# Side-chain replacements in a nanobody against glycine cleavage system H protein

The target was a bacterial glycine cleavage system H protein, the lipoyl-bearing carrier that shuttles intermediates during glycine breakdown. The site spanned strands, helices and loops, mixing acidic side chains with hydrophobic patches and exposed backbone.

Target sequence: MKYTDSHEWIILETAELARIGVTNYAQKELGDIVYVELPSVGKTVNAGQEVVVLESTKAAADVYSPVSGEIVEINPNLSSQPELINQSPEQNGWLLKVRLSNPSELDLLMDQTTYQAMLNGA

Starting nanobody (VHH) sequence: QVQLQESGGGLVQPGGSLRLSCAASGFTFSLFSMSWVRQAPGEGREWVSDIYGVQGLTFYADSVKGRFTIARDNVKNTLYLLMDSLKSDDTAVYYCARRTGMRLGRGLDFLHWGQGTQVTVSS

Computed backbone of the complex, before any changes:
Amino acid sequence: MKYTDSHEWIILETAELARIGVTNYAQKELGDIVYVELPSVGKTVNAGQEVVVLESTKAAADVYSPVSGEIVEINPNLSSQPELINQSPEQNGWLLKVRLSNPSELDLLMDQTTYQAMLNGA
Amino acid sequence: QVQLQESGGGLVQPGGSLRLSCAASGFTFSLFSMSWVRQAPGEGREWVSDIYGVQGLTFYADSVKGRFTIARDNVKNTLYLLMDSLKSDDTAVYYCARRTGMRLGRGLDFLHWGQGTQVTVSS
């Protein structure tokens, strides 16, 4: 699992398919998620592009894509159960899947050890 | 302790250019996203630009896109803002800031700020 500076996670399901969500840290900081605006399947995104809007009881926040690619799936449960993002942010609360257009972008992301060092304020 | 010191501000004519610098110490600079934020006279603070620590991606407010460039030198622990095509409404105090760790959205929730450097654009 790889991590971004903006608190997204990404994991490869295959060599060219990745699943994306927000970290446990991010959902704790956001509070209770009440609405999720997911992108259309088939949309092309660039690394760092806004791709999801989360609305919590505290604020609205953008989620940024960790990588460039084409959106091939969105989590079908989040329209009726946005709280999955709070309950299972790194598993069942996944947001979308992308087909990677540039797999080398993963090498620029943080591993778990580096991400934890950033959270601790190094 | 986190220390941030801006420099490079000054008086410049419209259409001119400036380079701001921010010397950073007291933390592992390369791990952290850094920001430029500005405050015009009588106004609230306005986010200008971000640069990611590890990923290196850059982001800009619409008001400065195409004119400003954020950069960092992780060897010298220095953040830069290259400002081109300056306009009178770019007149502000410019602050270097480190994010507090939470980054969803382009919010202004920073714990560590520099002292600021004045940029004045006037004919």
């Amino acid at each position: 699992m790889k991590y971004t500076d903006s608190h997204e996670w990404i994991i490869l399901e295959t060599a060219e398919l990745a699943r994306i969500g927000v970290t446990n840290y991010a959902q704790k900081e956001l509070g209770d998620i009440v609405y999720v605006e997911l992108p259309s399947v088939g949309k092309t995104v660039n690394a760092g592009q806004e791709v999801v809007v989360l609305e919590s009881t505290k604020a609205a926040a953008d989620v940024y894509s960790p990588v460039s690619g084409e959106i091939v799936e969105i989590n079908p449960n989040l329209s009726s159960q946005p709280e999955l993002i709070n309950q299972s942010p790194e598993q069942n609360g996944w947001l979308l899947k992308v087909r990677l257009s540039n797999p080398s972008e993963l090498d620029l992301l943080m591993d778990q050890t580096t991400y934890q060092a950033m959270l601790n304020g190094a | 302790q986190v220390q941030l010191q801006e420099s490079g501000g000054g008086l410049v004519q419209p259409g001119g250019s400036l380079r701001l610098s921010c010397a950073a110490s007291g933390f592992t600079f390369s791990l952290f996203s850094m920001s430029w934020v500005r405050q015009a006279p009588g106004e609230g603070r306005e986010w200008v630009s971000d640069i990611y620590g590890v990923q290196g991606l850059t982001f800009y407010a619409d008001s400065v896109k195409g004119r400003f460039t954020i950069a960092r030198d992780n060897v010298k622990n220095t953040l830069y803002l290259l400002m081109d095509s300056l306009k009178s409404d770019d007149t502000a105090v410019y602050y270097c800031a480190r994010r507090t760790g939470m980054r969803l959205g382009r919010g202004l929730d920073f714990l560590h700020w520099g002292q600021g450097t004045q940029v004045t654009v006037s004919s």

All structures and outcomes came from computation, and nothing was measured in a laboratory. Numbering is sequential along each chain and follows no antibody scheme.

Of the nanobody's three binding loops, CDR1 initially lay against the target's C-terminal end, CDR2 gathered around target Asp5, and CDR3 reached target His7, Leu30 and Tyr64. Each round modified the best design so far, called the reference.

## Contacts across the three loops

Round 1 combined Phe32Tyr + Val54Arg. In CDR1, Phe32 had rested on target Met118 and Gly121, while Val54 in CDR2 had touched target Met110 and hydrogen-bonded through its backbone to Asp5. The pair was predicted to improve binding and became the reference. Tyr32 hydrogen-bonded to the target backbone at Met118, Gly121 and Ala122, whereas Arg54 only grazed the surface. The added hydroxyl was a plausible cause, although neither replacement was tested alone.

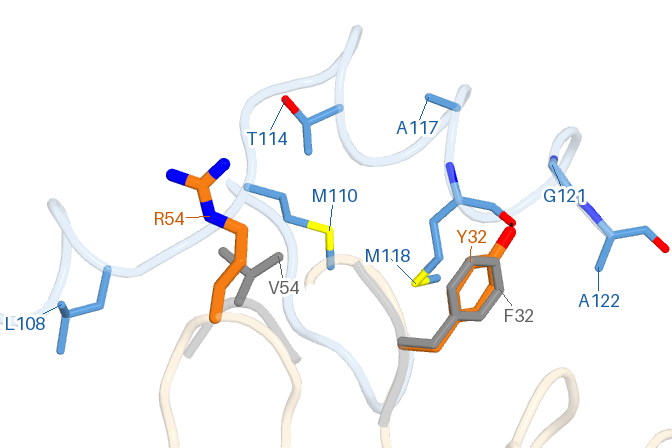
Phe32Tyr + Val54Arg, with old side chains in gray, new ones in orange and target residues, including Met110, Met118 and Ala122, in blue. Dashes in these pictures mark polar contacts in a single prediction; only those that persist from model to model count as bonds in the text.

Round 2 tried Met102Phe in CDR3, where methionine had nestled among target His7, Ala26, Glu29 and Leu30. Predicted binding was impaired, and methionine stayed. The ring kept those neighbors and added target Tyr25, but the backbone of binder Thr100 lost its hydrogen bond to that tyrosine. A rigid ring probably fitted this hollow less well than a flexible chain.

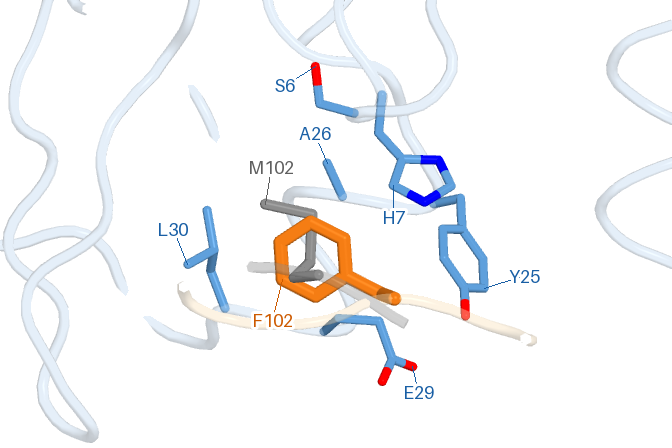
Met102Phe among target His7, Tyr25, Ala26, Glu29 and Leu30.

Round 3 introduced Gly105Arg at a CDR3 position that had only brushed target Ala60. This was predicted to improve binding greatly and was carried forward. Arg105 lay against target Val53 and Ala60, paired its backbone with that of Ala60, and formed a salt bridge with Asp62. Arginine likely suited these strands because its long stem could cover hydrophobic surface while its charged tip reached the acid.

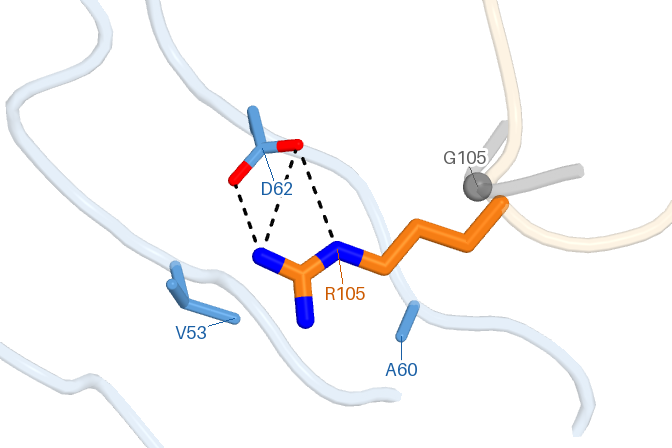
Gly105Arg beside target Val53, Ala60 and Asp62.

Round 4 tested Tyr52Ser in CDR2. The tyrosine had leaned on target Asp5 and Ser6 and hydrogen-bonded to the latter. Modelled binding improved, so serine entered the reference. Ser52 itself made little contact, but binder Leu57 gained target Gly48, binder Met102 reached target Ala61, and binder Arg103 formed a backbone-to-backbone hydrogen bond with target Asp62. Removing bulk may have let the loops settle, at the cost of some CDR1 packing.

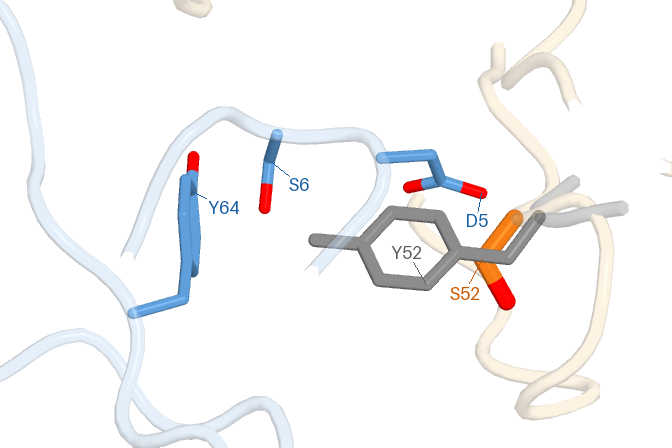
Tyr52Ser near target Asp5, Ser6 and Tyr64.

## The target's C-terminal region and the Asp62 strand

Round 5 paired Tyr32Lys + Arg106Tyr. Tyr32 had contacted target Met118 and bonded to the backbone there and at Ala122, while Arg106 in CDR3 had skimmed target Ala60. The variant was predicted to impair binding severely and was dropped. It could not be placed reliably on the target. Losing the ring and hydroxyl of Tyr32 was a reasonable suspect, though the two effects could not be separated.

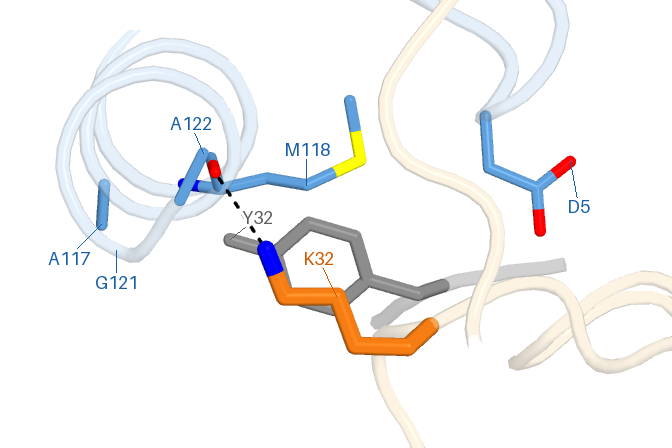
Tyr32Lys with target Ala117, Met118, Gly121 and Ala122.

Round 6 brought together Gly53Ala + Arg103Phe + Arg105Met. The backbone of Gly53 in CDR2 had bonded to target Asp5. Arg103 had engaged target Asp62 and Tyr64, and Arg105 had held target Val53, Ala60 and Asp62. A large impairment of binding was predicted, and the reference stood. No dependable arrangement emerged. Methionine could not have kept the salt bridge, but the other replacements may also have mattered.

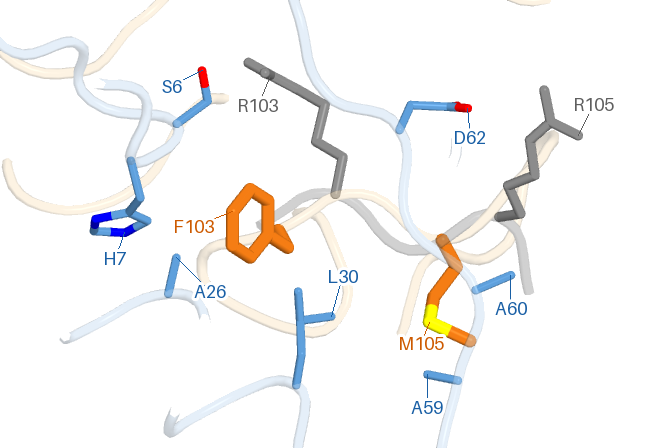
Arg103Phe + Arg105Met with target Ala59, Ala60 and Asp62.

Round 7 made the single replacement Arg54Ile. In the reference, this arginine now touched target Met110 and hydrogen-bonded to the backbone of Leu109. The change impaired computed binding and was not kept. Ile54 packed against target Leu108 and Met110 without that bond, and CDR3 lost contacts with target Tyr25 and Glu29. This spot seemed to prefer a long polar side chain to a branched hydrophobic one.

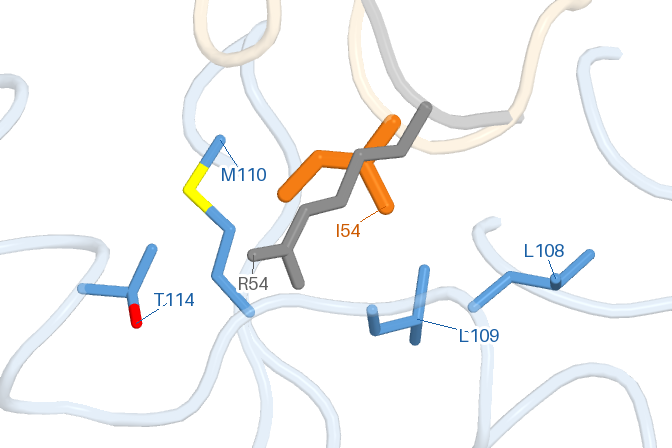
Arg54Ile beside target Leu108, Leu109 and Met110.

## Around target Asp5 and His7

Round 8 examined Phe27Ile + Gly101His. Both old residues had made only glancing contact, Phe27 in CDR1 with target Gly121 and Ala122, and Gly101 in CDR3 with target His7 and Glu29. Together the replacements were predicted to impair binding greatly, and both were discarded. Ile27 had no consistent partner, and His101 hardly met the target. Binder Thr28 and Thr100 lost backbone hydrogen bonds to target Ala122 and His7, respectively, suggesting that one or both old residues had supported loop shape.

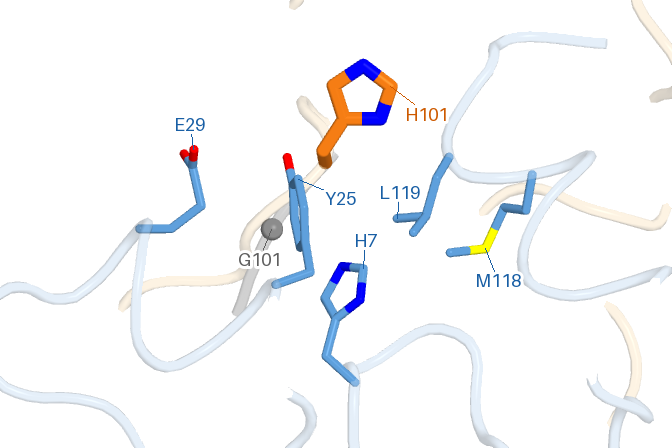
Gly101His near target His7, Tyr25 and Glu29.

Round 9 applied Ser33Asn + Ser52Lys + Arg103Leu. Ser33 in CDR1 had hydrogen-bonded to target Asp5, which Ser52 only grazed, and Arg103 had contacted target Asp62 and Tyr64. Predicted binding was strongly impaired, leaving the reference in place. Lys52 gained a salt bridge to target Asp5 and a hydrogen bond to Ser6, but Asn33 lost the serine's bond. Leu103 kept its backbone pairing while trading target Tyr64 for Ala61. Those losses, or renewed bulk at binder position 52, may have outweighed the salt bridge.

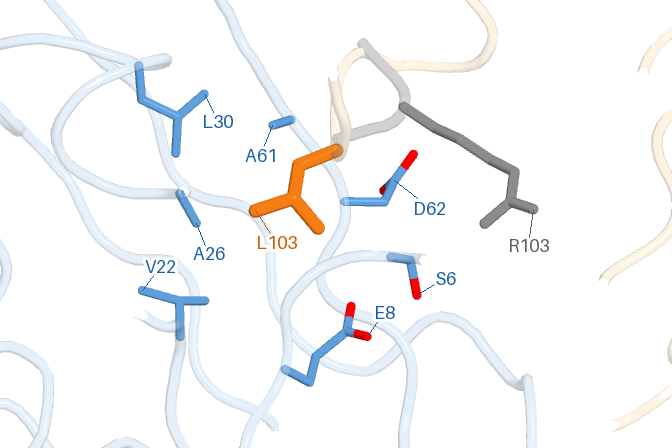
Arg103Leu with target Ser6, Ala61 and Asp62.

## The target's Gly48 loop and Glu29 helix

Round 10 tried Phe59Trp in CDR2, where phenylalanine had rested on target Tyr64. Binding was predicted to stay about the same, so Phe59 remained. Tryptophan kept that contact, added packing against target Gly48 and hydrogen-bonded to its backbone. The contacts did not explain why these additions brought no benefit.

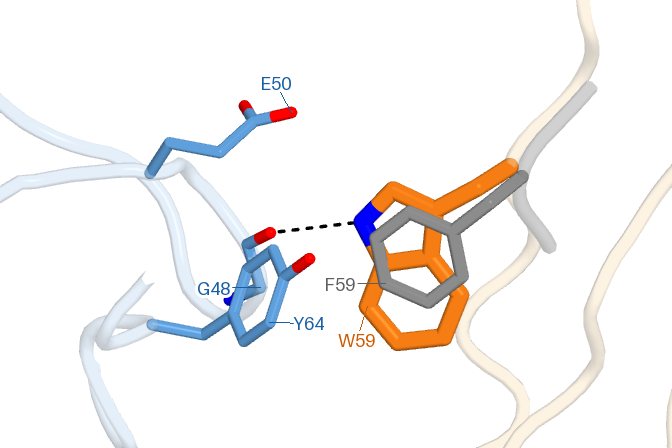
Phe59Trp beside target Gly48, Glu50 and Tyr64.

Round 11 joined Leu57Phe + Thr100Asp + Phe110Tyr. Leu57 in CDR2 had covered target Ala47 and Gly48. In CDR3, the Thr100 backbone had bonded to target His7 and Tyr25, and Phe110 had touched target Glu29. The set was predicted to improve binding and became the reference. Phe57 covered the same patch, Asp100 kept only the bond to target His7, and Tyr110 made no lasting contact. Elsewhere, binder Ser33, Gln55 and Met102 gained contacts with target Asp5, Leu108 and Glu29, respectively, while binder Arg54 and Leu104 lost packing. The benefit may have been indirect, and no single replacement could be credited.

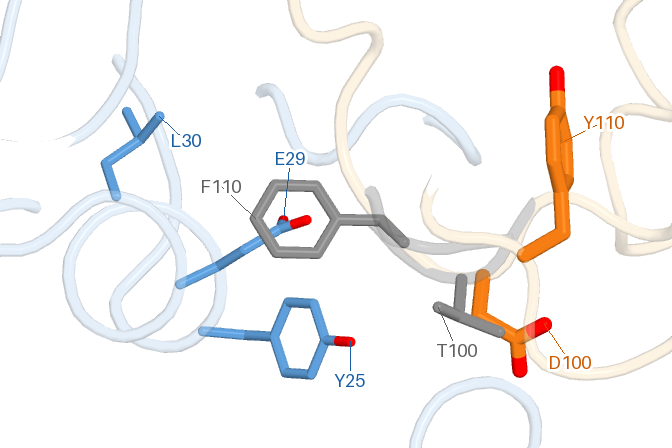
Thr100Asp + Phe110Tyr near target Tyr25, Glu29 and Leu30.

Round 12 repeated Met102Phe in this new background. Methionine had been surrounded by target His7, Ala26, Glu29, Leu30 and Ala61, with its backbone bonded to Glu29. The predicted impairment of binding was large, and the variant was set aside. Phe102 lost both the packing and the bond with target Glu29, again suggesting a hollow poorly shaped for a ring.

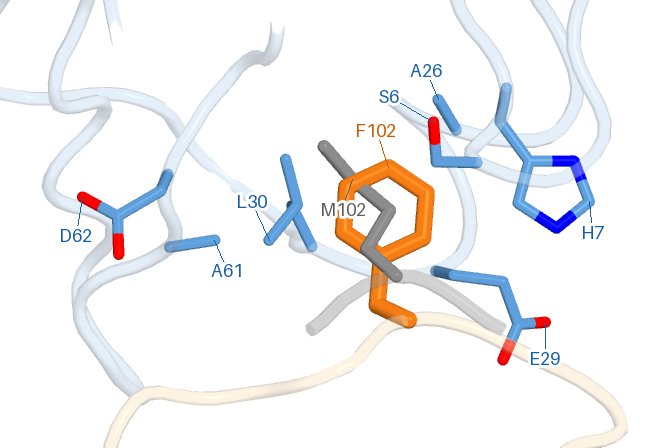
Met102Phe among target His7, Ala26, Glu29, Leu30 and Ala61.

Round 13 tested Gly53Ser + Met102Phe. Gly53 had offered its backbone to target Asp5, and Met102 had filled the same hollow. This pair was predicted to impair binding heavily and was not adopted. Ser53 added a side-chain hydrogen bond to target Asp5, and Phe102 touched target Glu29 without bonding to it. Binder Ser33 and Asp100 also lost backbone bonds. Phenylalanine probably contributed, given its effect alone, but the serine's role remained unresolved.

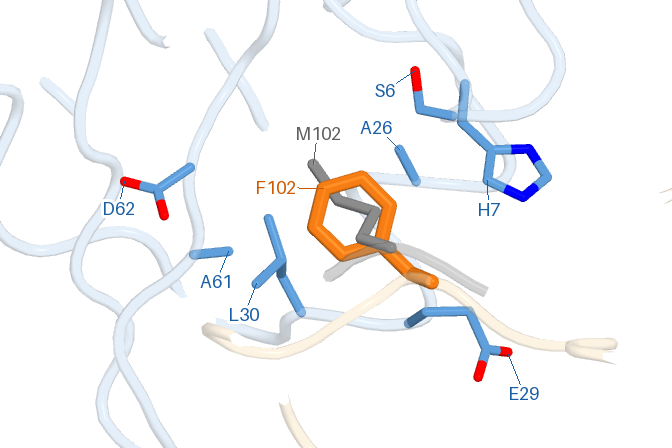
Met102Phe, from the paired replacement, with target His7, Glu29, Leu30 and Ala61.

## CDR1 and the target's C-terminal helix

Round 14 introduced Leu31Lys in CDR1, where leucine had lain against target Thr114. Modelled binding was sharply impaired, so leucine was retained. The variant had no trustworthy placement from which to read contacts. Putting a charge where a hydrophobic side chain had met the helix may have been costly.

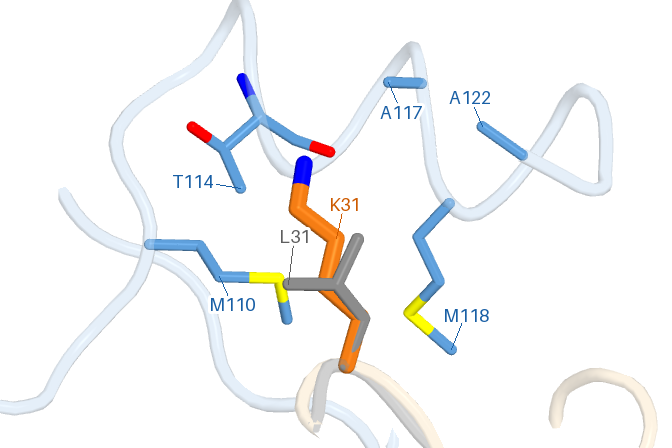
Leu31Lys, laid onto the reference's pose, near target Thr114, Ala117 and Met118.

Round 15 combined Tyr32Phe + Arg98Tyr + Arg105Gln. Tyr32 had bonded to the target backbone at Met118 and Ala122, Arg98 in CDR3 had just reached target Gly121, and Arg105 had engaged target Val53, Ala60 and Asp62. The combination was predicted to impair binding greatly and was dropped. Its position on the target was uncertain. Removing the hydroxyl at binder position 32 and the charge at 105 offered a likely explanation, although no replacement was isolated.

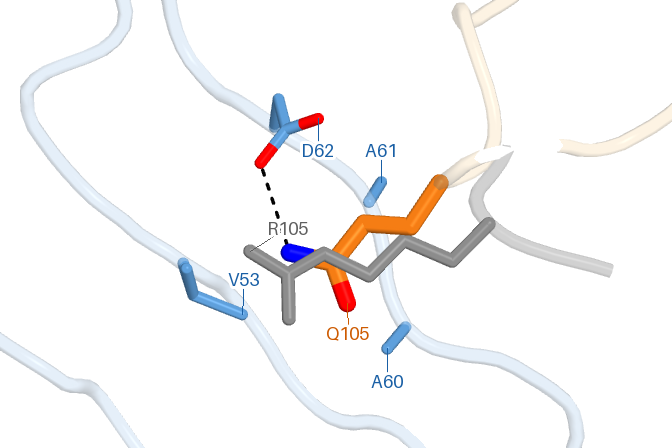
Arg105Gln with target Val53, Ala60, Ala61 and Asp62.

## The whole interface

The best design came from round 11 and carried Phe32Tyr + Tyr52Ser + Val54Arg + Leu57Phe + Thr100Asp + Gly105Arg + Phe110Tyr. Together these were predicted to improve binding greatly over the start, and the interface was modelled with confidence.

Its sequence: QVQLQESGGGLVQPGGSLRLSCAASGFTFSLYSMSWVRQAPGEGREWVSDISGRQGFTFYADSVKGRFTIARDNVKNTLYLLMDSLKSDDTAVYYCARRDGMRLRRGLDYLHWGQGTQVTVSS

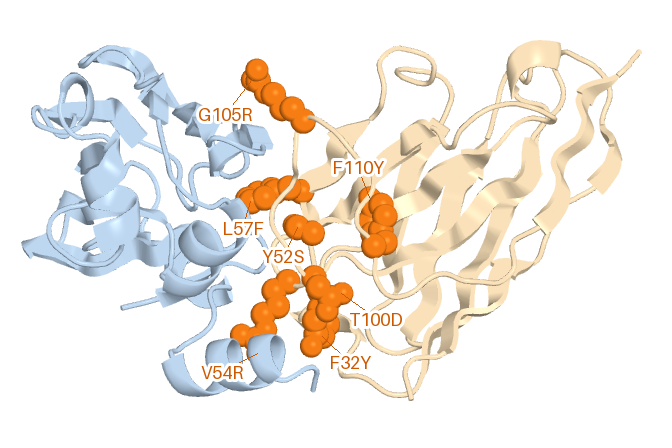
The whole final complex, with the target in pale blue, the binder in pale orange and side chains that differ from the start as orange spheres.

In CDR3, the predictions favored arginine at 105 to cover target Val53 and Ala60 and pair with Asp62, and flexible methionine at 102 beside the target's Glu29 helix. Binder Arg103 supported these by engaging target Asp62 and Tyr64. In CDR1, they favored hydrophobic leucine at 31 and, on evidence from combined replacements, tyrosine at 32 to bond with the target's C-terminal backbone. Around target Asp5, the preferred binder residues were small: Ser33, Ser52 and Gly53. Elsewhere in CDR2, arginine outranked isoleucine at 54, Phe57 covered the target's Gly48 loop, and either phenylalanine or tryptophan served at 59.

The predictions argued against phenylalanine at binder position 102, lysine at 31 and bulk at 52. They also disfavored combinations that removed Tyr32, Arg103 or Arg105, or altered the lightly contacting Phe27 and Gly101 together. Added contacts were no guarantee of better predicted binding, especially when existing backbone hydrogen bonds were lost in exchange.